# Nanobody design against a DUF2007 domain-containing protein

The target is a DUF2007 domain-containing protein from an Acidobacteriota bacterium.

Target sequence: MGRVEADALRDGELVYLAASLGEARQVEELLTGNGVDYVAQVEELGRTTLFGSPRHGAGFYVPAGQAQYCRSLLAGAGLGRVVTDEPEDRP

Starting nanobody, numbered sequentially rather than by an antibody scheme: QVQLQESGGGLVQAGGSLRLSCAASGSISSLAFTTWYRQAPGKQREWVATMGPLGITGYASSVEGRFTLSRDNAKNTVYLQMNSLKPEDTAVYYCNLYQALEEYWGQGTQVTVSS

Predicted structure:
């Protein structure tokens, strides 16, 4: 269990976007410590206005059936970049 | 090969309690995840709760504080204790087991909460 190859999670679901190496390590430790299979991939996070260069972070994908469990674990650990797929509530 | 059997469903008055069981047989890994989902008529299947292999649990916000997962490793059974039941909890409850990148499903057990 832990980090797996990208093709092992054919229906993987994005649950976290880490913006730093330290944040990525915390996510890896939490997922690995709970026995979760995951894929970590480089993701473009956008650009800073000061530099104009692309920023990159790590996207964490888990099996779709574990996605909500993983989101609950990540949120409970106080990690602030949990990705949800819930519909927006708009008037 | 894994087979799951849910039990413990039934009809209960609002405010009551039920305990669901998910008994697993076959080749069960110590690294398995057990999840309860539920589905009410005309609605999408909803995540309820998951127990990971180390016993760490997660719950949907709609059930947190009212539902509790526990496990009997000797019987390969996970329990969902459902307290303070509401009519909104009425659904077919499904047990799911994930191990070695594969999922297994039970056939479901009906829970009906009358007001």
């Amino acid at each position: 269990m832990g980090r797996v190859e990208a093709d092992a999670l054919r229906d993987g679901e994005l649950v976290y976007l880490a913006a730093s190496l330290g944040e990525a390590r915390q996510v890896e430790e939490l997922l690995t410590g709970n026995g979760v299979d995951y894929v970590a991939q480089v993701e473009e996070l956008g650009r800073t206005t000061l530099f104009g260069s692309p920023r990159h972070g790590a996207g964490f994908y888990v099996p779709a059936g574990q996605a909500q469990y993983c989101r609950s674990l990540l949120a409970g650990a106080g990690l602030g970049r949990v990705v949800t797929d819930e519909p927006e509530d708009r008037p | 090969q894994v087979q799951l059997q849910e039990s413990g469903g039934g009809l209960v008055q609002a405010g009551g309690s039920l305990r669901l069981s998910c008994a697993a047989s076959g080749s069960i890994s110590s690294l398995a995840f057990t999840t309860w989902y539920r589905q009410a008529p005309g609605k999408q299947r909803e995540w309820v709760a998951t127990m990971g292999p180390l016993g760490i649990t997660g719950y949907a916000s709609s059930v947190e504080g009212r539902f509790t997962l526990s496990r009997d490793n000797a019987k390969n059974t996970v329990y969902l204790q459902m307290n303070s039941l509401k009519p909104e909890d009425t659904a077919v409850y499904y047990c799911n087991l994930y191990q070695a990148l594969e999922e297994y499903w039970g056939q479901g057990t009906q829970v009906t909460v009358s007001s």

All structures and binding effects described here are computed, and none has been measured.

## The aromatic residues beside target Q66

The first mutant combines F33L in CDR1 with Y98L in CDR3 and is predicted to be strongly deleterious. In the starting binder, F33 lies against target G35, V36, Q66 and Y69, while Y98 rests on target P63 and Q66 and hydrogen-bonds to D37. Leucine is hydrophobic but lacks a broad, flat ring, which this surface may need. The mutant cannot be placed reliably on the target, so the starting design remains the incumbent, the best design so far.

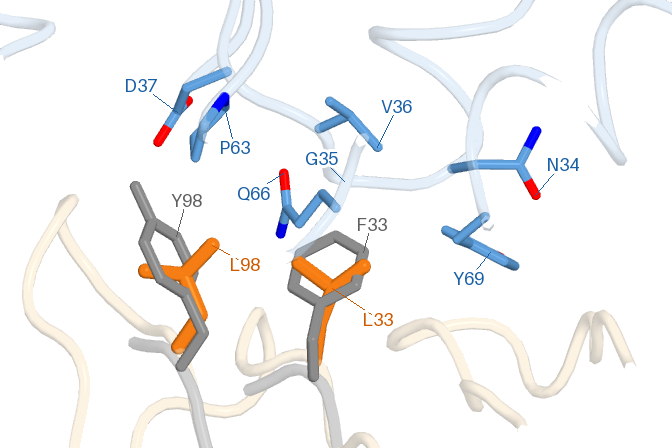
Binder mutations F33L and Y98L, with old side chains in gray, new ones in orange and target residues, including V36, D37, Q66 and Y69, in blue. In every panel, a dashed line is a polar contact in that particular model; the text counts only contacts that most of the models share.

Pairing G52D in CDR2 with Y98W is also predicted to be very harmful. Binder G52 only grazes target Y69, and aspartate brings a charge where there was no side chain. Tryptophan keeps position 98 aromatic but is bulkier and has no hydroxyl. Either could disturb the fit, and no dependable model of the complex emerges to distinguish them.

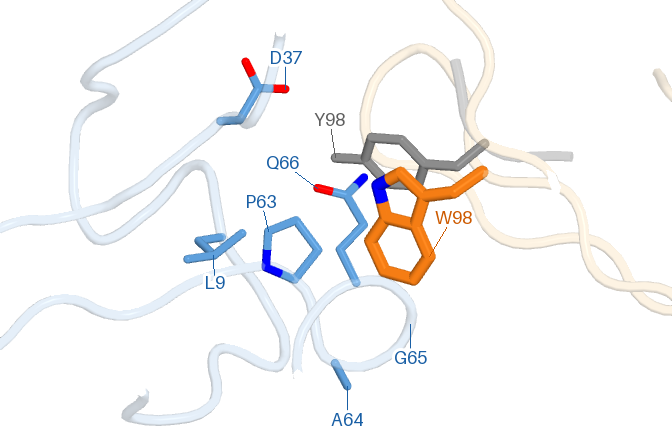
Binder mutation Y98W beside target D37, P63, G65 and Q66.

## The loops facing target M1 and G33 to G35

L31I with G52S is predicted to be deleterious. Binder L31 leans on target M1, a contact that I31 fails to hold here, while S52 sits more fully against target Y69 than glycine does. Added contact need not be favorable: a polar hydroxyl may be costly to bury, or the loop may rely on glycine's backbone freedom.

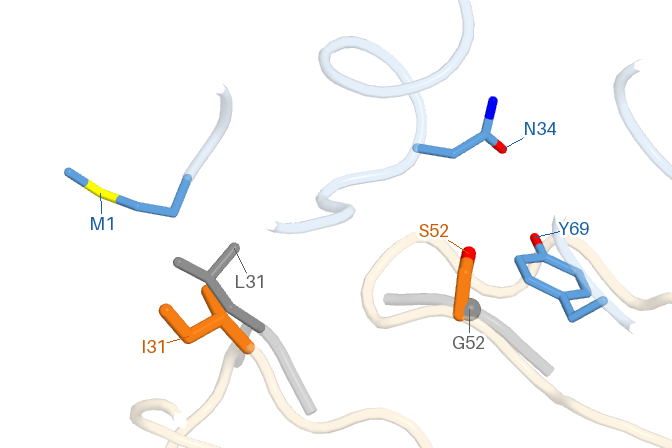
Binder mutations G52S and L31I with target M1, N34 and Y69.

When L31I comes with E103D instead, the result is predicted to be neutral, and the incumbent stays. This time I31 keeps the contact with target M1, and the shorter D103 gives up only a marginal approach to target G65. Since isoleucine is tolerated here, G52S is the likelier cause of the previous loss.

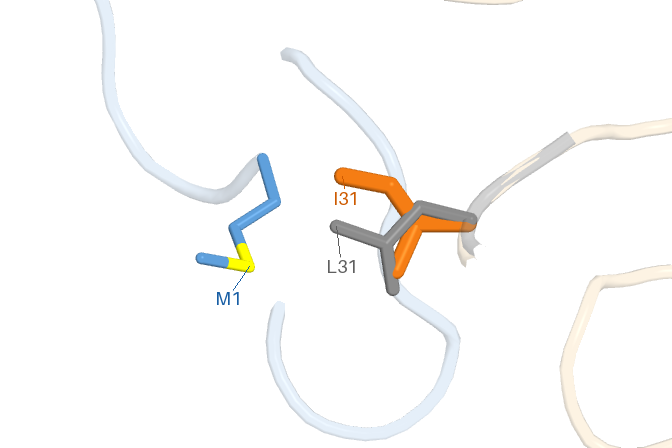
Binder mutation L31I next to target M1.

The CDR2 mutations P53M and I56L are together predicted to be harmful. Binder P53 skims target N34 and G35, whereas methionine settles against both and reaches M1. However, the backbone hydrogen bond from binder I56 to target Y69 disappears, and L56 only brushes N34 and Y69. That loss, or the loss of proline's rigidity, may outweigh the new packing.

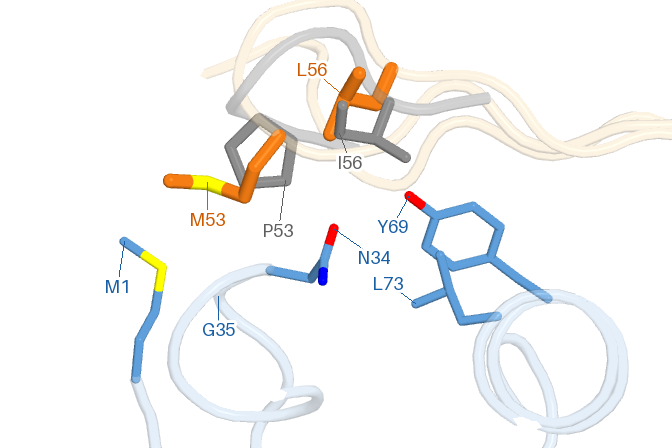
Binder mutations P53M and I56L with target M1, N34, G35 and Y69.

L54F and G58A, also in CDR2, are predicted to be beneficial. Where binder L54 hardly reaches target G33, F54 lies against G33 and N34. A58 turns glycine's faint approach to target Y69 and S72 into packing against Y69. A flat ring plausibly suits the exposed backbone around a target glycine, and a methyl group may fill a small gap beside the tyrosine. Their separate shares are unknown, and both pass into the new incumbent.

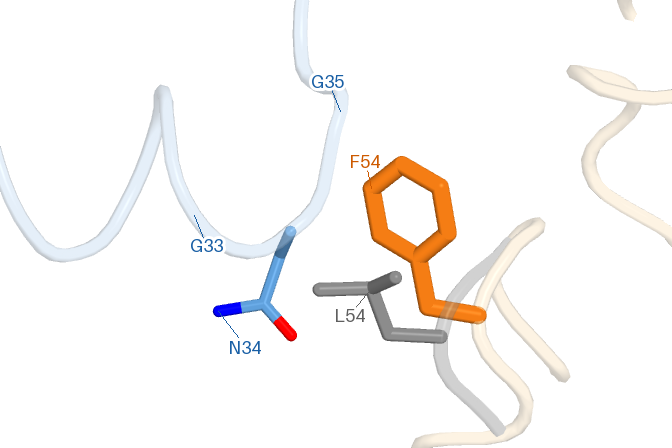
Binder mutation L54F with target G33, N34 and G35.

A mutant carrying F33K and G52A is predicted to be severely deleterious. Lysine puts a flexible, charged chain where the binder's ring covers target G35, V36, Q66 and Y69, and alanine adds a methyl group near Y69. Burying that charge seems the larger risk, but there is no trustworthy bound structure to confirm it.

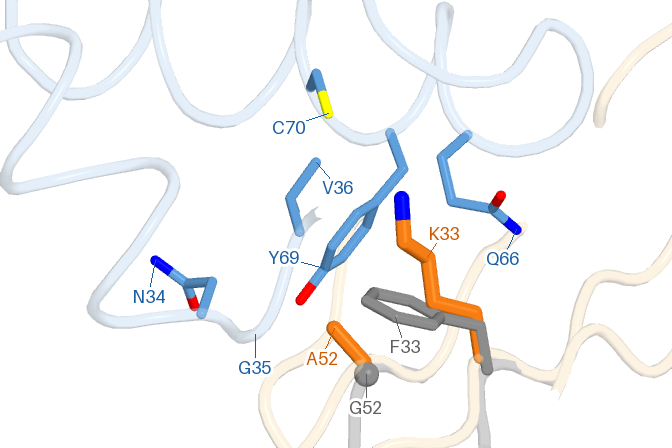
Binder mutations F33K and G52A, laid onto the earlier design's pose, with target G35, V36, Q66 and Y69.

## Around target N34 and Y69

Combining I56V in CDR2 with L101G in CDR3 is predicted to be helpful. The smaller V56 keeps the backbone hydrogen bond to target Y69 and now nestles against N34. Meanwhile, target D37 loses both its packing with binder L101 and its hydrogen bond from binder Y98, which suggests that those contacts are dispensable. The gain could come from valine's fit or from a freer CDR3. Both mutations join F54 and A58 in the incumbent.

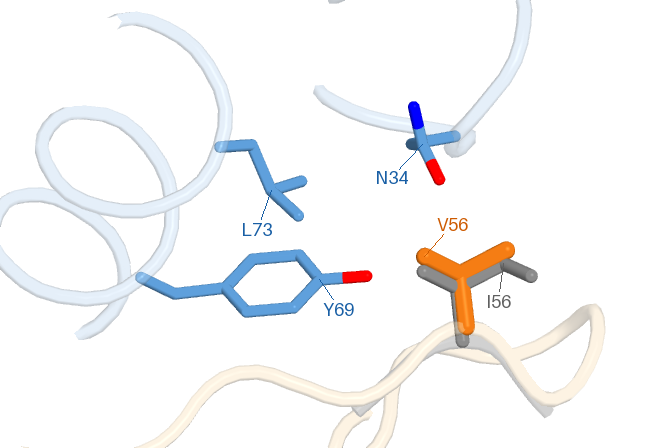
Binder mutation I56V with target N34, Y69 and L73.

G52P with F54I is predicted to be harmful. P52 presses on target Y69, which glycine only grazes, and I54 meets target G33, N34 and G35 just as F54 does. Binder V56 exchanges its packing on N34 for a backbone hydrogen bond to it. These contacts do not readily explain the loss, though proline may constrain the loop, or isoleucine may cover the surface less well than a ring.

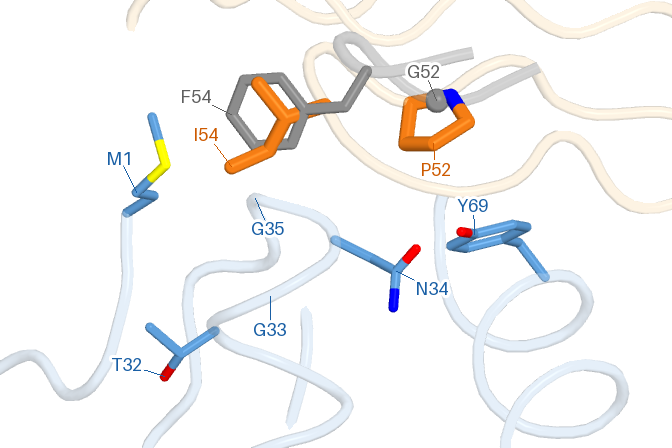
Binder mutations F54I and G52P with target G33, N34, G35 and Y69.

In CDR1, L31N and F33S are jointly predicted to be highly deleterious. Binder L31 has only a glancing contact with target M1 in the incumbent, whereas F33 still spans target G35, V36, Q66 and Y69. The mutant has no convincing placement on the target. A small, polar serine probably leaves the ring's space unfilled, although asparagine may contribute too.

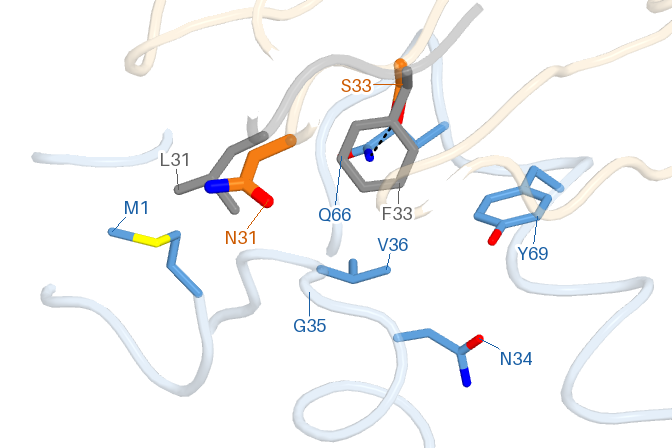
Binder mutations F33S and L31N with target M1, G35, V36, Q66 and Y69.

The pair F33W and T50G is predicted to be harmful. W33 reaches the same target residues as phenylalanine, but G50 gives up most of threonine's contact with target Y69. Elsewhere, binder P53 gains packing on target G35 and binder Y59 a backbone hydrogen bond to target S72, while binder Y98 comes away from P63 and Q66. The larger ring or the gap at position 50 may shift the binder at CDR3's expense.

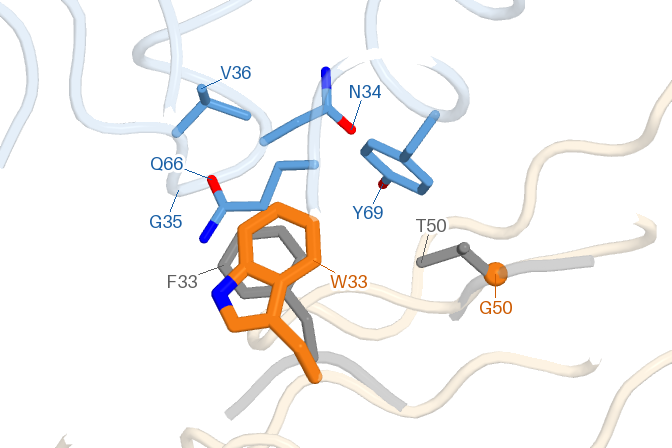
Binder mutations F33W and T50G with target G35, V36, Q66 and Y69.

Together, T50F and V56L are predicted to be strongly deleterious. In the incumbent, T50 rests on target Y69, and V56 engages both Y69 and N34. The mutant docks differently, with neither new residue in lasting contact with the target. Phenylalanine may be too large for the space beside Y69, and L56 again comes without the backbone hydrogen bond.

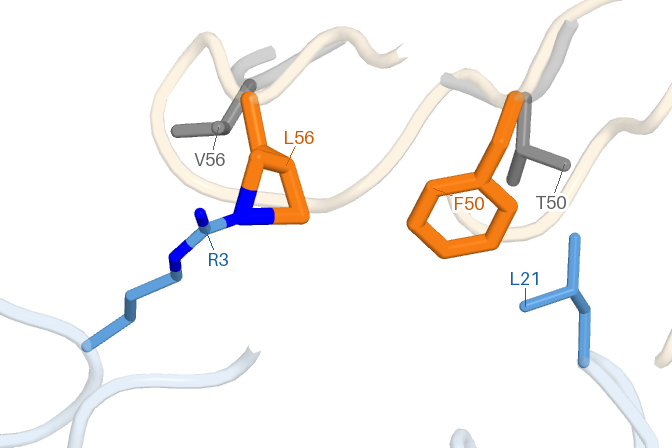
Binder mutations V56L and T50F, with the old binder laid onto the new pose, and target R3 and L21.

## The target helix from G65 to L73 and its neighbors

A58L with E103N is predicted to be deleterious. Binder A58 sits against target Y69 and L73, and leucine adds S72, while position 103 stays at the fringe near target G65. Binder Y37 gains packing on G65 and binder Y98 recovers target D37, but V56 loses its packing on target N34. The extra contacts bring no advantage, perhaps because leucine's bulk displaces CDR2.

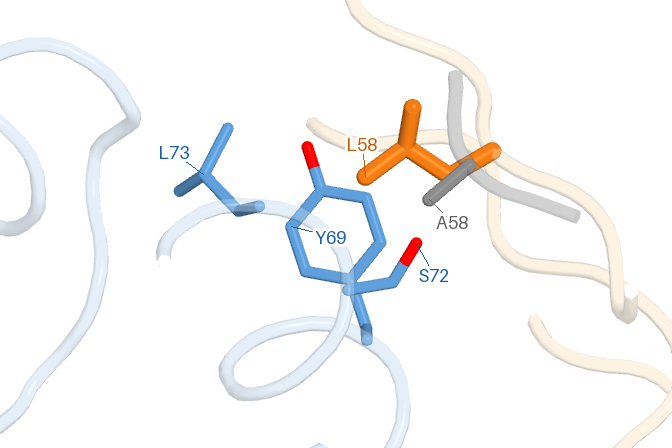
Binder mutation A58L with target Y69, S72 and L73.

Introducing V56T and E103F is predicted to be harmful. T56 retains valine's contacts and adds a hydrogen bond to target N34, and F103 lies against target G65, which glutamate scarcely reaches. The contacts alone do not account for the outcome. Removing water from threonine's hydroxyl may cost more than the bond returns, or a hydrophobic ring may be ill suited to the edge of the interface.

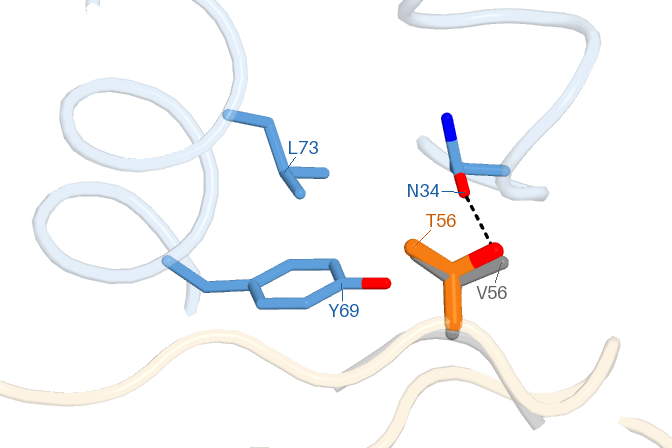
Binder mutation V56T with target N34, Y69 and L73.

F54L and V56I, which restore two starting residues, are predicted to be deleterious. L54 holds target N34 but not G33 or G35, and binder F33 also loses G35. I56 makes the same contacts as valine. Reduced coverage by position 54 is therefore the more evident explanation, although the two mutations are not separated.

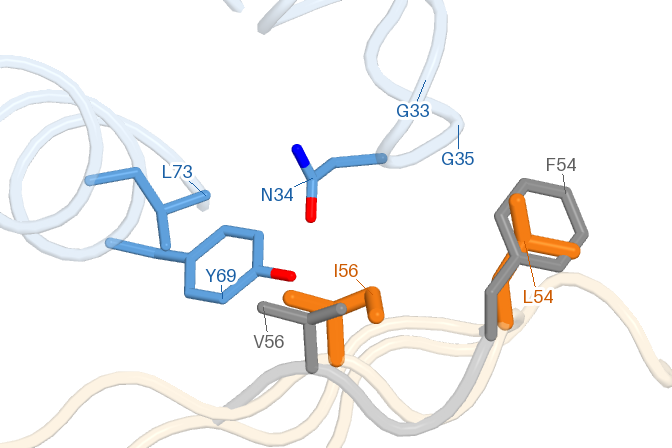
Binder mutations V56I and F54L with target G33, N34, G35 and Y69.

The mutant with T50F and Y59F is predicted to be very harmful. Binder Y59 only skirts target S72 and loses just a hydroxyl, whereas position 50 trades a compact side chain against target Y69 for a large ring. No reliable bound arrangement is found. Both mutants containing T50F fare much worse than the incumbent, which points to crowding at that position.

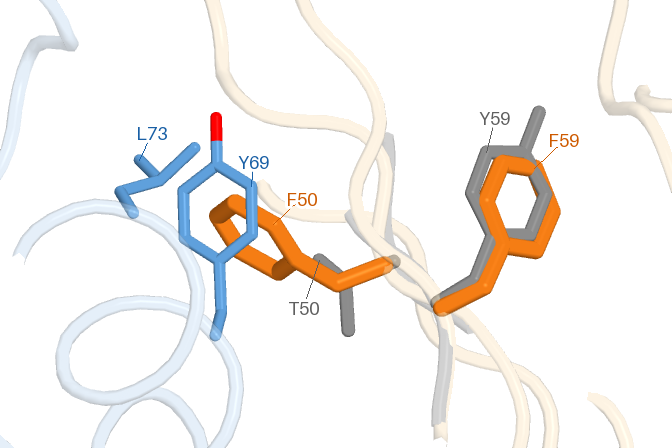
Binder mutations T50F and Y59F, laid onto the earlier design's pose, with target Y69 and L73.

## The whole interface

The best design overall carries L54F, I56V, G58A and L101G. Relative to the start, this set is predicted to be strongly beneficial, with moderate confidence in the modelled interface.

Final sequence: QVQLQESGGGLVQAGGSLRLSCAASGSISSLAFTTWYRQAPGKQREWVATMGPFGVTAYASSVEGRFTLSRDNAKNTVYLQMNSLKPEDTAVYYCNLYQAGEEYWGQGTQVTVSS

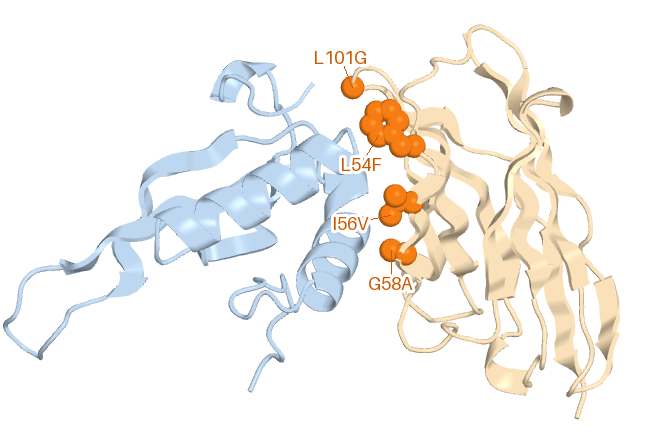
The final complex, with the target in pale blue, the binder in pale orange and side chains that differ from the start as orange spheres.

The predictions favor a binder that surrounds target Y69 and covers the nearby stretch from G33 to V36. Binder F33, T50, A58 and framework W47 all pack against Y69, and V56 hydrogen-bonds to it through the backbone. W47 also meets target Q68 and S72, F54 covers G33 to G35, and Y98 rests on P63 and Q66.

The preferred pattern mixes rings with compact side chains: phenylalanine at binder positions 33 and 54, tyrosine at 98, threonine at 50, glycine at 52, a small branched hydrophobic residue such as valine at 56, and alanine at 58. Contact with target D37 appears optional.

The predictions disfavor a non-aromatic residue at binder position 33, glycine or a large ring at 50, any of the side chains tried at 52, and leucine at 56 or 58. Because every mutant changes two residues, these preferences are inferences. Several unfavorable mutants gain contacts, so preserving the fit around Y69 appears to matter more than touching more of the target.